# Mutating a nanobody against a bacterial N5-carboxyaminoimidazole ribonucleotide mutase

The starting design was a nanobody whose CDR3 lay along a strand of bacterial N5-carboxyaminoimidazole ribonucleotide mutase, with CDR1 and CDR2 against nearby helices. All structures, and all judgments of whether binding rose, fell or held, were computed rather than measured.

Target: MASAHRTPAVVRDFSENAAERGFSCIIAGAGMAAHLPGVIASYTTLPVIGVPLESGSLQGMDALLAIVQMPSGMPVATMAINGAKNAALLAVQLGAVTDPVLAKKYKAYRNDMEMQVVEKNKKIQTTVQSM

Starting nanobody: QVQLQESGGGLVQAGGSLRLSCTTSGFTDDFIALSWFRQAPGEEREFVGAIGTVLGLTDYADSVEGRFTISRDNAKNTFYLQMNSLKTEDTAVYYCARGLAYGPGVRVIDDDDVWGQGTQVTVSS

This is the structural model for those sequences.
């Protein structure tokens, strides 16, 4: 594990070898090193998911813009600022394409999330009716 | 800001068990995984295992798979490393860290790693 700011050769080696090690995708956070997801994408054919991190006076807008403006032909799937949870979920979706155990776990997660929304909506409707 | 603190290290005989804790403070929604690493004297830090913060998926180094288990408490602010069937080669300082790797087929690279201070585990023969 390395960052682009500290060890460019290590980041290149890690990115180029990830497919051989059986990884389905790479998640890259970009705070002060806003170029990290793009650097990783240039060394691998795996999907790269970029997470702009809130930092500095622009509160992550600079990182967001750095990631979404990738050159044509080298995409980075960009999440919202501080969108680590959705990055993790997208990575699970990508793995689930070939892994039925992971697909089952993800489907269970989605069902549980849907039930939580249903119960929250019932509570709100009850509160409004009691007013 | 996230802070991590390990506890639960100590001296244990080979074949024994020990449980380490990693307590997080600060906002935790923005990190993807918690990882355990270890460092024996004169060696580089070695990946031990990780747990994802959303689905609880785990991944382990080959050297510990089947013996170590990572879990998270119900309040989601404490992570555990249960170490069973300990061997003398498990002797190391153990660290927890955020955002480095989790789950099969997923690698996380973060440009701002957060580490705890470490806890010593010593396994005697």
């Amino acid at each position: 594990m390395a960052s682009a700011h500290r060890t460019p050769a290590v980041v290149r080696d890690f990115s180029e070898n990830a497919a051989e090690r059986g990884f389905s995708c790479i998640i890259a956070g970009a705070g002060m090193a806003a170029h990290l997801p793009g650097v990783i994408a240039s060394y691998t054919t795996l999907p790269v998911i970029g997470v702009p991190l809130e930092s500095g006076s622009l509160q992550g807008m600079d990182a967001l813009l750095a990631i979404v403006q990738m050159p044509s032909g080298m995409p980075v799937a960009t999440m919202a600022i501080n969108g680590a949870k959705n990055a993790a979920l997208l990575a699970v979706q990508l793995g689930a394409v070939t892994d039925p155990v992971l697909a089952k776990k993800y489907k269970a997660y989605r069902n549980d999330m849907e039930m939580q929304v249903v119960e929250k909506n019932k509570k709100i409707q009850t509160t409004v009716q009691s007013m | 800001q996230v802070q991590l603190q390990e506890s639960g290290g100590g001296l244990v005989q080979a074949g024994g068990s020990l449980r380490l804790s990693c307590t997080t403070s600060g906002f935790t929604d923005d990190f993807i995984a918690l990882s355990w690493f270890r460092q024996a004297p004169g060696e580089e830090r070695e990946f031990v295992g990780a747990i994802g913060t959303v689905l609880g998926l785990t991944d382990y180094a080959d050297s510990v798979e089947g013996r170590f288990t990572i879990s998270r408490d119900n309040a989601k602010n404490t992570f555990y490393l249960q170490m069973n069937s300990l061997k003398t080669e498990d002797t190391a300082v153990y660290y927890c860290a955020r955002g480095l790797a989790y789950g099969p087929g997923v690698r996380v690279i973060d440009d701002d790693d957060v580490w705890g201070q470490g806890t010593q585990v010593t396994v005697s023969s």

Numbering is sequential along each chain, not by an antibody scheme. In CDR3, Gly105, Arg107 and Ile109 paired backbone to backbone with the target between Ser24 and Gly29, while Asp111 hydrogen-bonded to the target's Gly31–Ala33 loop. Ile32 of CDR1 met target Ile27 and Ala84. Val54, Leu55 and Leu57 of CDR2 covered target Leu89, Val92, Lys105 and Tyr109.

## V54E and D110Q

V54E with D110Q left predicted binding about the same, and neither was kept. Glu54 traded valine's contact with target Leu89 for Lys85 and hydrogen-bonded to target Tyr109, while Gln110 engaged target Leu53 more fully. These gains may have offset the lost hydrophobic contact.

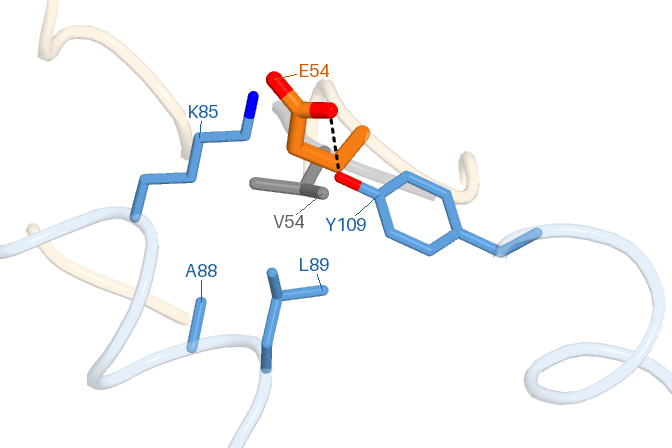
V54E near target Lys85, Leu89 and Tyr109, with the old side chain gray, the new one orange and target residues blue. Each close-up shows one of several predicted models, with close polar atoms joined by dashes; a bond that most other predictions lack is treated as absent in the text.

## R107L

R107L raised predicted affinity and became the running best. Arginine had lain against target Phe14 and Phe23, close to the like charge of target Arg21. Leucine kept the aromatic contacts and backbone pairing, and also reached target Ile26. Relief from repulsion and a better hydrophobic fit probably both helped.

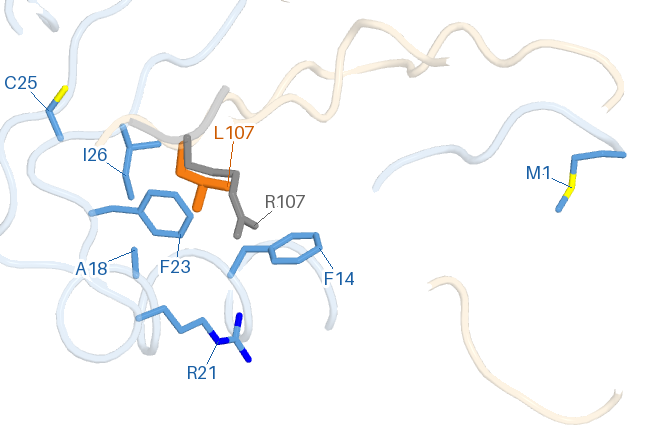
R107L among target Phe14, Arg21, Phe23 and Ile26.

## D111E and D112T

The D111E, D112T mutant ranked level with the running best and was set aside. The longer Glu111 lost aspartate's hydrogen bonds to the backbone of target Gly31 and Met32 but reached Leu36, perhaps in compensation. Binder residue 112 only grazed the target in either form.

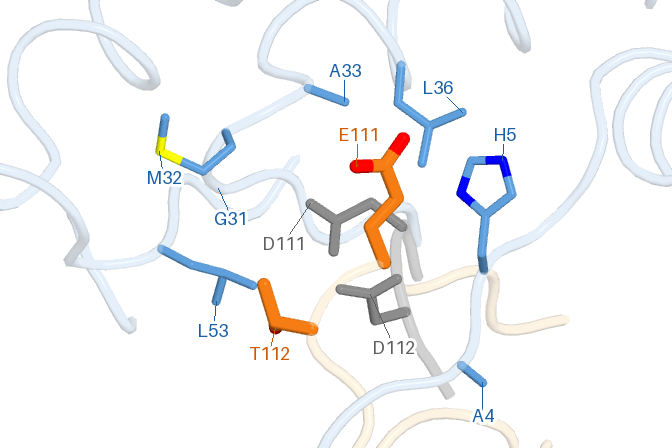
D111E and D112T with target Gly31, Met32, Ala33, Leu36 and Leu53.

## L100F, G105Y and D110S

Together, L100F, G105Y and D110S strengthened the modelled interaction, and all were carried forward. Phe100 added target His5 to leucine's contact with Phe14. Tyr105 reached target Ala91, Val92 and Leu102, which glycine had not touched. Ser110 settled against target Gly29, and the backbone hydrogen bond to target Arg6 passed from binder residue 110 to Asp111, which also paired with Gly29. Binder Ile109 lost some contact. No single mutation could be credited.

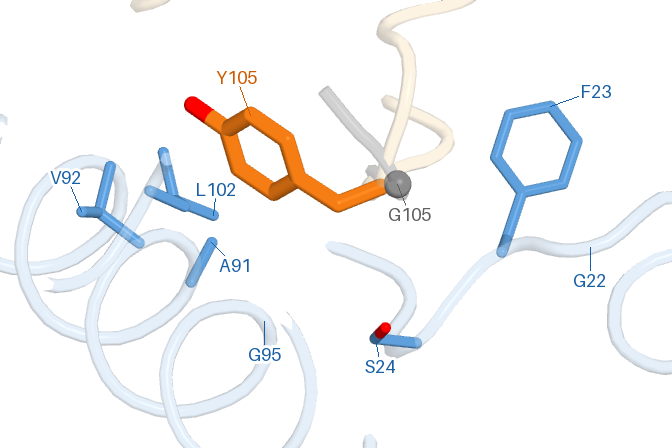
G105Y beside target Ala91, Val92 and Leu102.

## F100I and Y105N

Predicted affinity held steady with F100I and Y105N, so the running best stood. Ile100 lost target Phe14, and Asn105 gave up both the helix contacts and its backbone pairing, although binder Val108 gained target Ile27. The contacts did not explain why such losses cost so little.

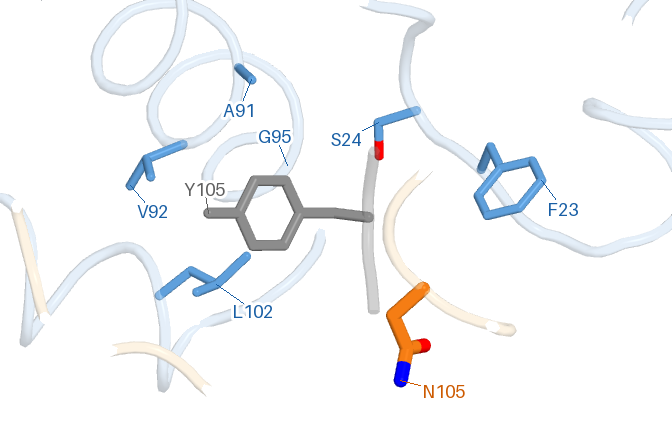
Y105N with target Phe23, Ser24, Ala91, Val92 and Leu102.

## I32L and L57F

I32L with L57F ranked worse and was dropped. Leu32 kept target Ile27 and Ala84 but lost Ala88, whereas Phe57 added target Leu102 to the existing Lys105 contact. Leucine's different branching may have fitted poorly against the helix, though the bulkier Phe57 could also have been responsible.

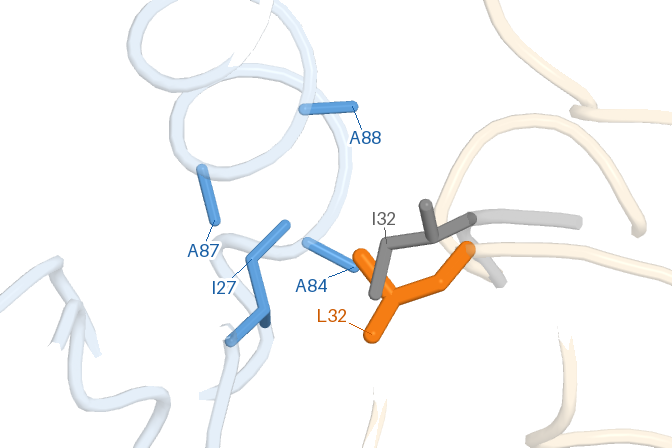
I32L beside target Ile27, Ala84 and Ala88.

## F100L and Y105V

By the model, the F100L, Y105V mutant was about as likely to bind as the running best, which stayed in place. Leu100 lost target Phe14. Val105 preserved the backbone pairing but touched target Gly95 instead of tyrosine's hydrophobic partners. Again, the rings at binder positions 100 and 105 appeared dispensable.

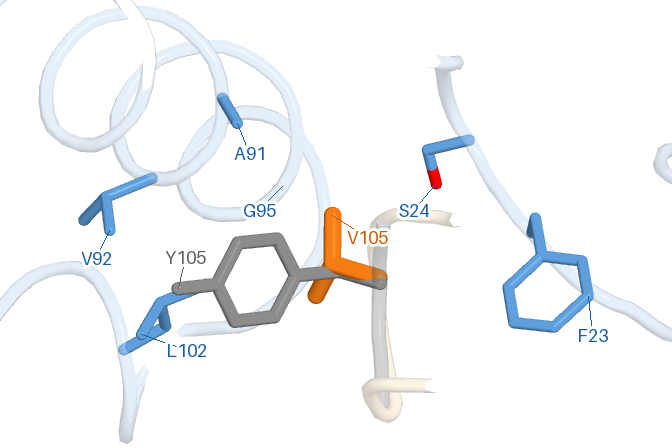
Y105V near target Ser24, Ala91, Gly95 and Leu102.

## Y102F and D111Q

Y102F and D111Q made little difference to predicted binding and were not adopted. Phe102 met target Phe14, Arg21 and Phe23 just as tyrosine had. Gln111 lost the hydrogen bonds to target Met32 and Ala33, kept that to Gly31 and gained contact with Leu36, a trade resembling glutamate's.

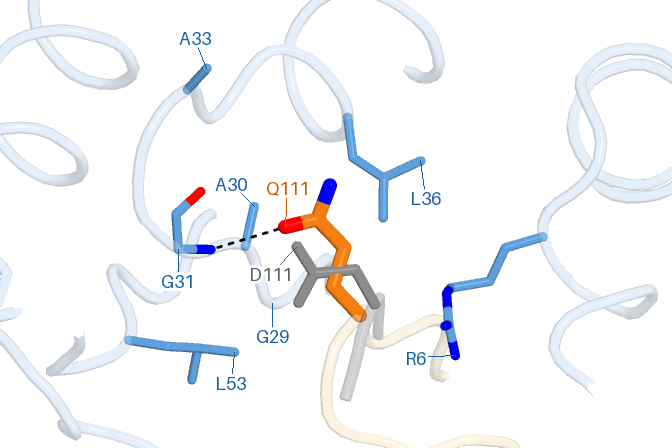
D111Q with target Arg6, Gly29, Gly31, Ala33 and Leu36.

## I32V and Y102F

Predicted binding was stronger with I32V and Y102F, and this mutant became the running best. Neither residue changed partners: Val32 still touched target Ile27, Ala84 and Ala88, and Phe102 target Phe14, Arg21 and Phe23. Since Y102F had just appeared in a neutral pair, a subtly easier fit for the smaller valine seemed plausible, but neither mutation was tested alone.

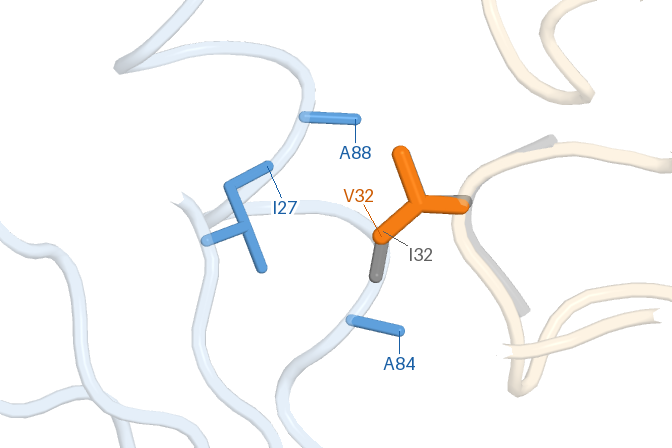
I32V against target Ile27, Ala84 and Ala88.

## D112V and D113L

With D112V and D113L, predicted affinity fell, and both aspartates stayed. Val112 retained the contact with target Leu53, but Leu113 lost the salt bridge to target Arg6 and only brushed His5. Losing that charge pair was the likeliest cause.

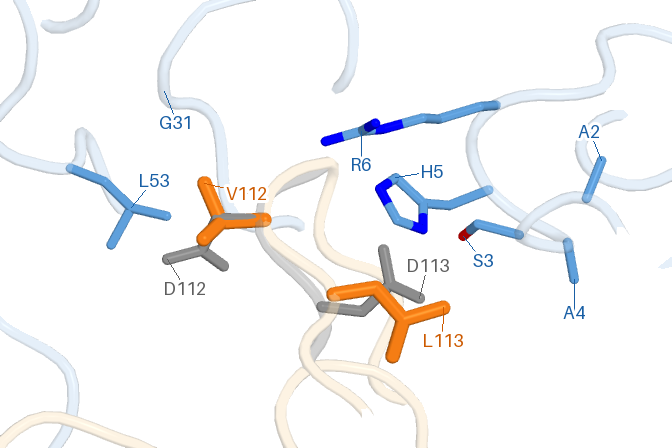
D112V and D113L near target His5, Arg6 and Leu53.

## F102R and Y105G

F102R plus Y105G weakened the modelled interaction and was discarded. Arg102 kept target Phe23 but lost Phe14 and Arg21, bringing positive charge into a region that already held an arginine. Gly105 maintained backbone pairing but left the target helices untouched. Either loss could have mattered, and new CDR2 contacts did not make up the difference.

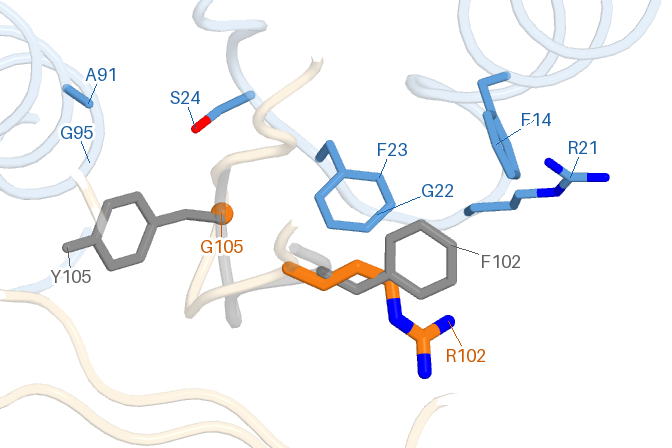
F102R and Y105G with target Phe14, Arg21, Phe23 and Ala91.

## F31Q and P104L

The F31Q, P104L mutant was less likely to bind, by the model, and was not kept. Neither position had much target contact before or after, but binder Tyr105 lost its backbone hydrogen bond to target Cys25. Proline may have helped shape CDR3 for pairing, or Phe31 may have supported the nanobody's own loops.

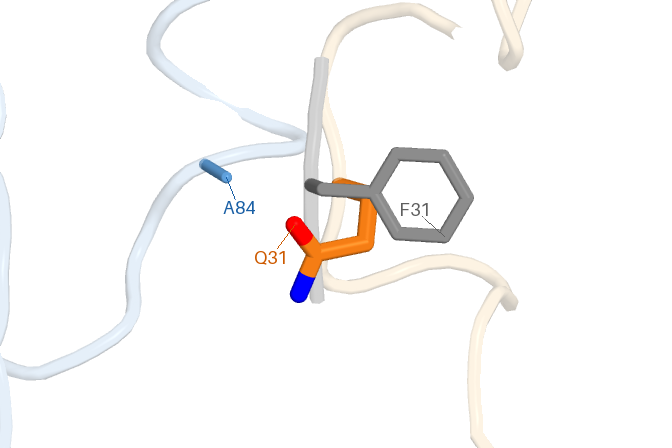
F31Q near target Ala84.

## V32I and Y105R

V32I with Y105R ranked far worse, leaving the running best unchanged. Ile32 lost target Ala88. Arg105 kept the backbone pairing and formed a salt bridge with target Asp99, but abandoned Ala91, Val92 and Leu102. Asparagine and valine had shed those contacts in neutral mutants, so arginine's charge or length was the likelier problem, possibly compounded by the return to isoleucine.

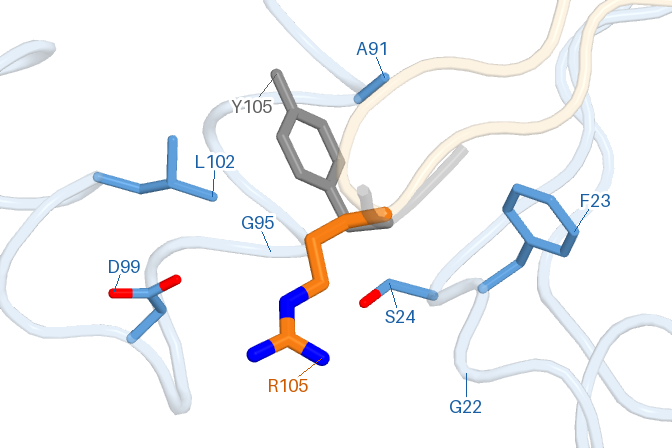
Y105R with target Ala91, Asp99 and Leu102.

## F100Y, V106Y and D113S

Combining F100Y, V106Y and D113S gave weaker predicted binding, and none was retained. Tyr100 kept phenylalanine's partners. Tyr106 lost valine's contact with target Cys25, and binder Tyr105 lost its backbone bond there, suggesting that the added bulk disturbed the pairing. Ser113 also forfeited the salt bridge to target Arg6, as leucine had.

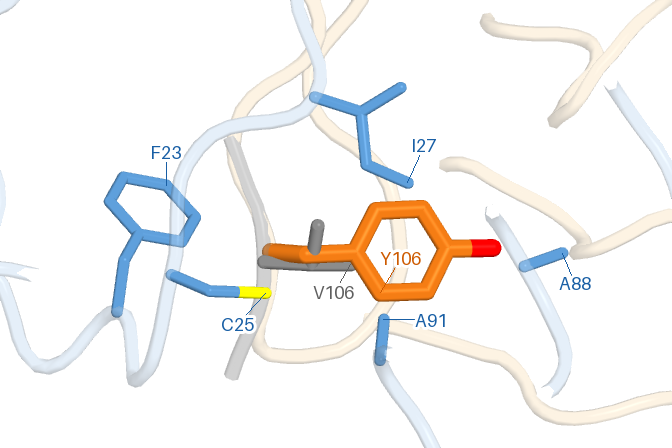
V106Y among target Cys25, Ile27 and Ala91.

## V32Y

On its own, V32Y lowered predicted affinity sharply and was rejected. Tyrosine kept target Ile27 and Ala84 and reached Val51 but lost Ala88, while binder Phe102 slipped off target Arg21. The ring was probably too large for this site between strand and helix.

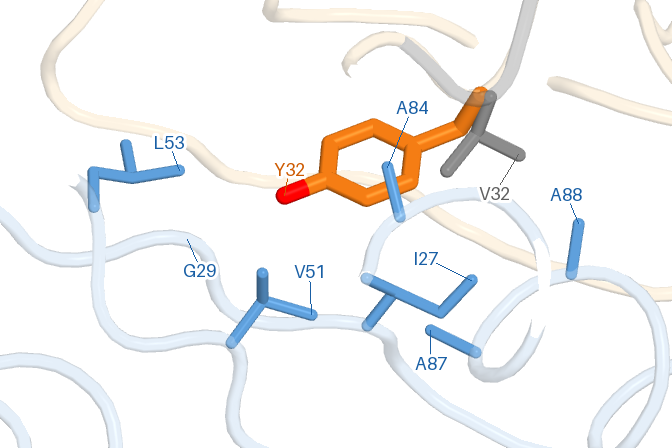
V32Y with target Ile27, Val51, Ala84 and Ala88.

## The final design: I32V, L100F, Y102F, G105Y, R107L and D110S

The overall best was the mutant completed by I32V and Y102F. It ranked far better than the start, with moderate confidence in its predicted interface.

Final nanobody: QVQLQESGGGLVQAGGSLRLSCTTSGFTDDFVALSWFRQAPGEEREFVGAIGTVLGLTDYADSVEGRFTISRDNAKNTFYLQMNSLKTEDTAVYYCARGFAFGPYVLVISDDDVWGQGTQVTVSS

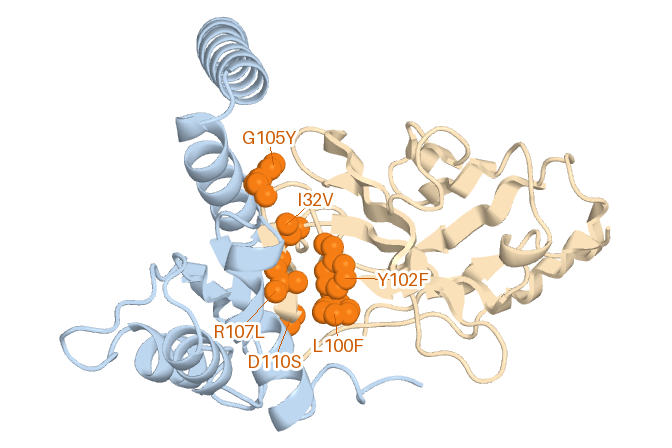
The whole final complex, with the target pale blue, the binder pale orange and side chains that differ from the start as orange spheres.

## What this target wants from a binder

The predictions favored a CDR3 whose residues 105, 107 and 109 paired with the target's backbone from Ser24 to Gly29, flanked by hydrophobic side chains. The clearest preferences, from single mutations, were leucine over arginine at binder position 107, facing target Phe14 and Phe23, and small valine over tyrosine at binder position 32.

Combined mutations pointed more tentatively to keeping the binder's Phe102, Pro104, compact Val106 and acidic Asp113, the partner of target Arg6. Binder position 105 accepted tyrosine, valine or asparagine, position 100 several hydrophobic residues, and position 111 aspartate, glutamate or glutamine. The predictions argued against bulk at binder positions 32 and 106 and against arginine at 102, 105 or 107, even when it offered a new salt bridge.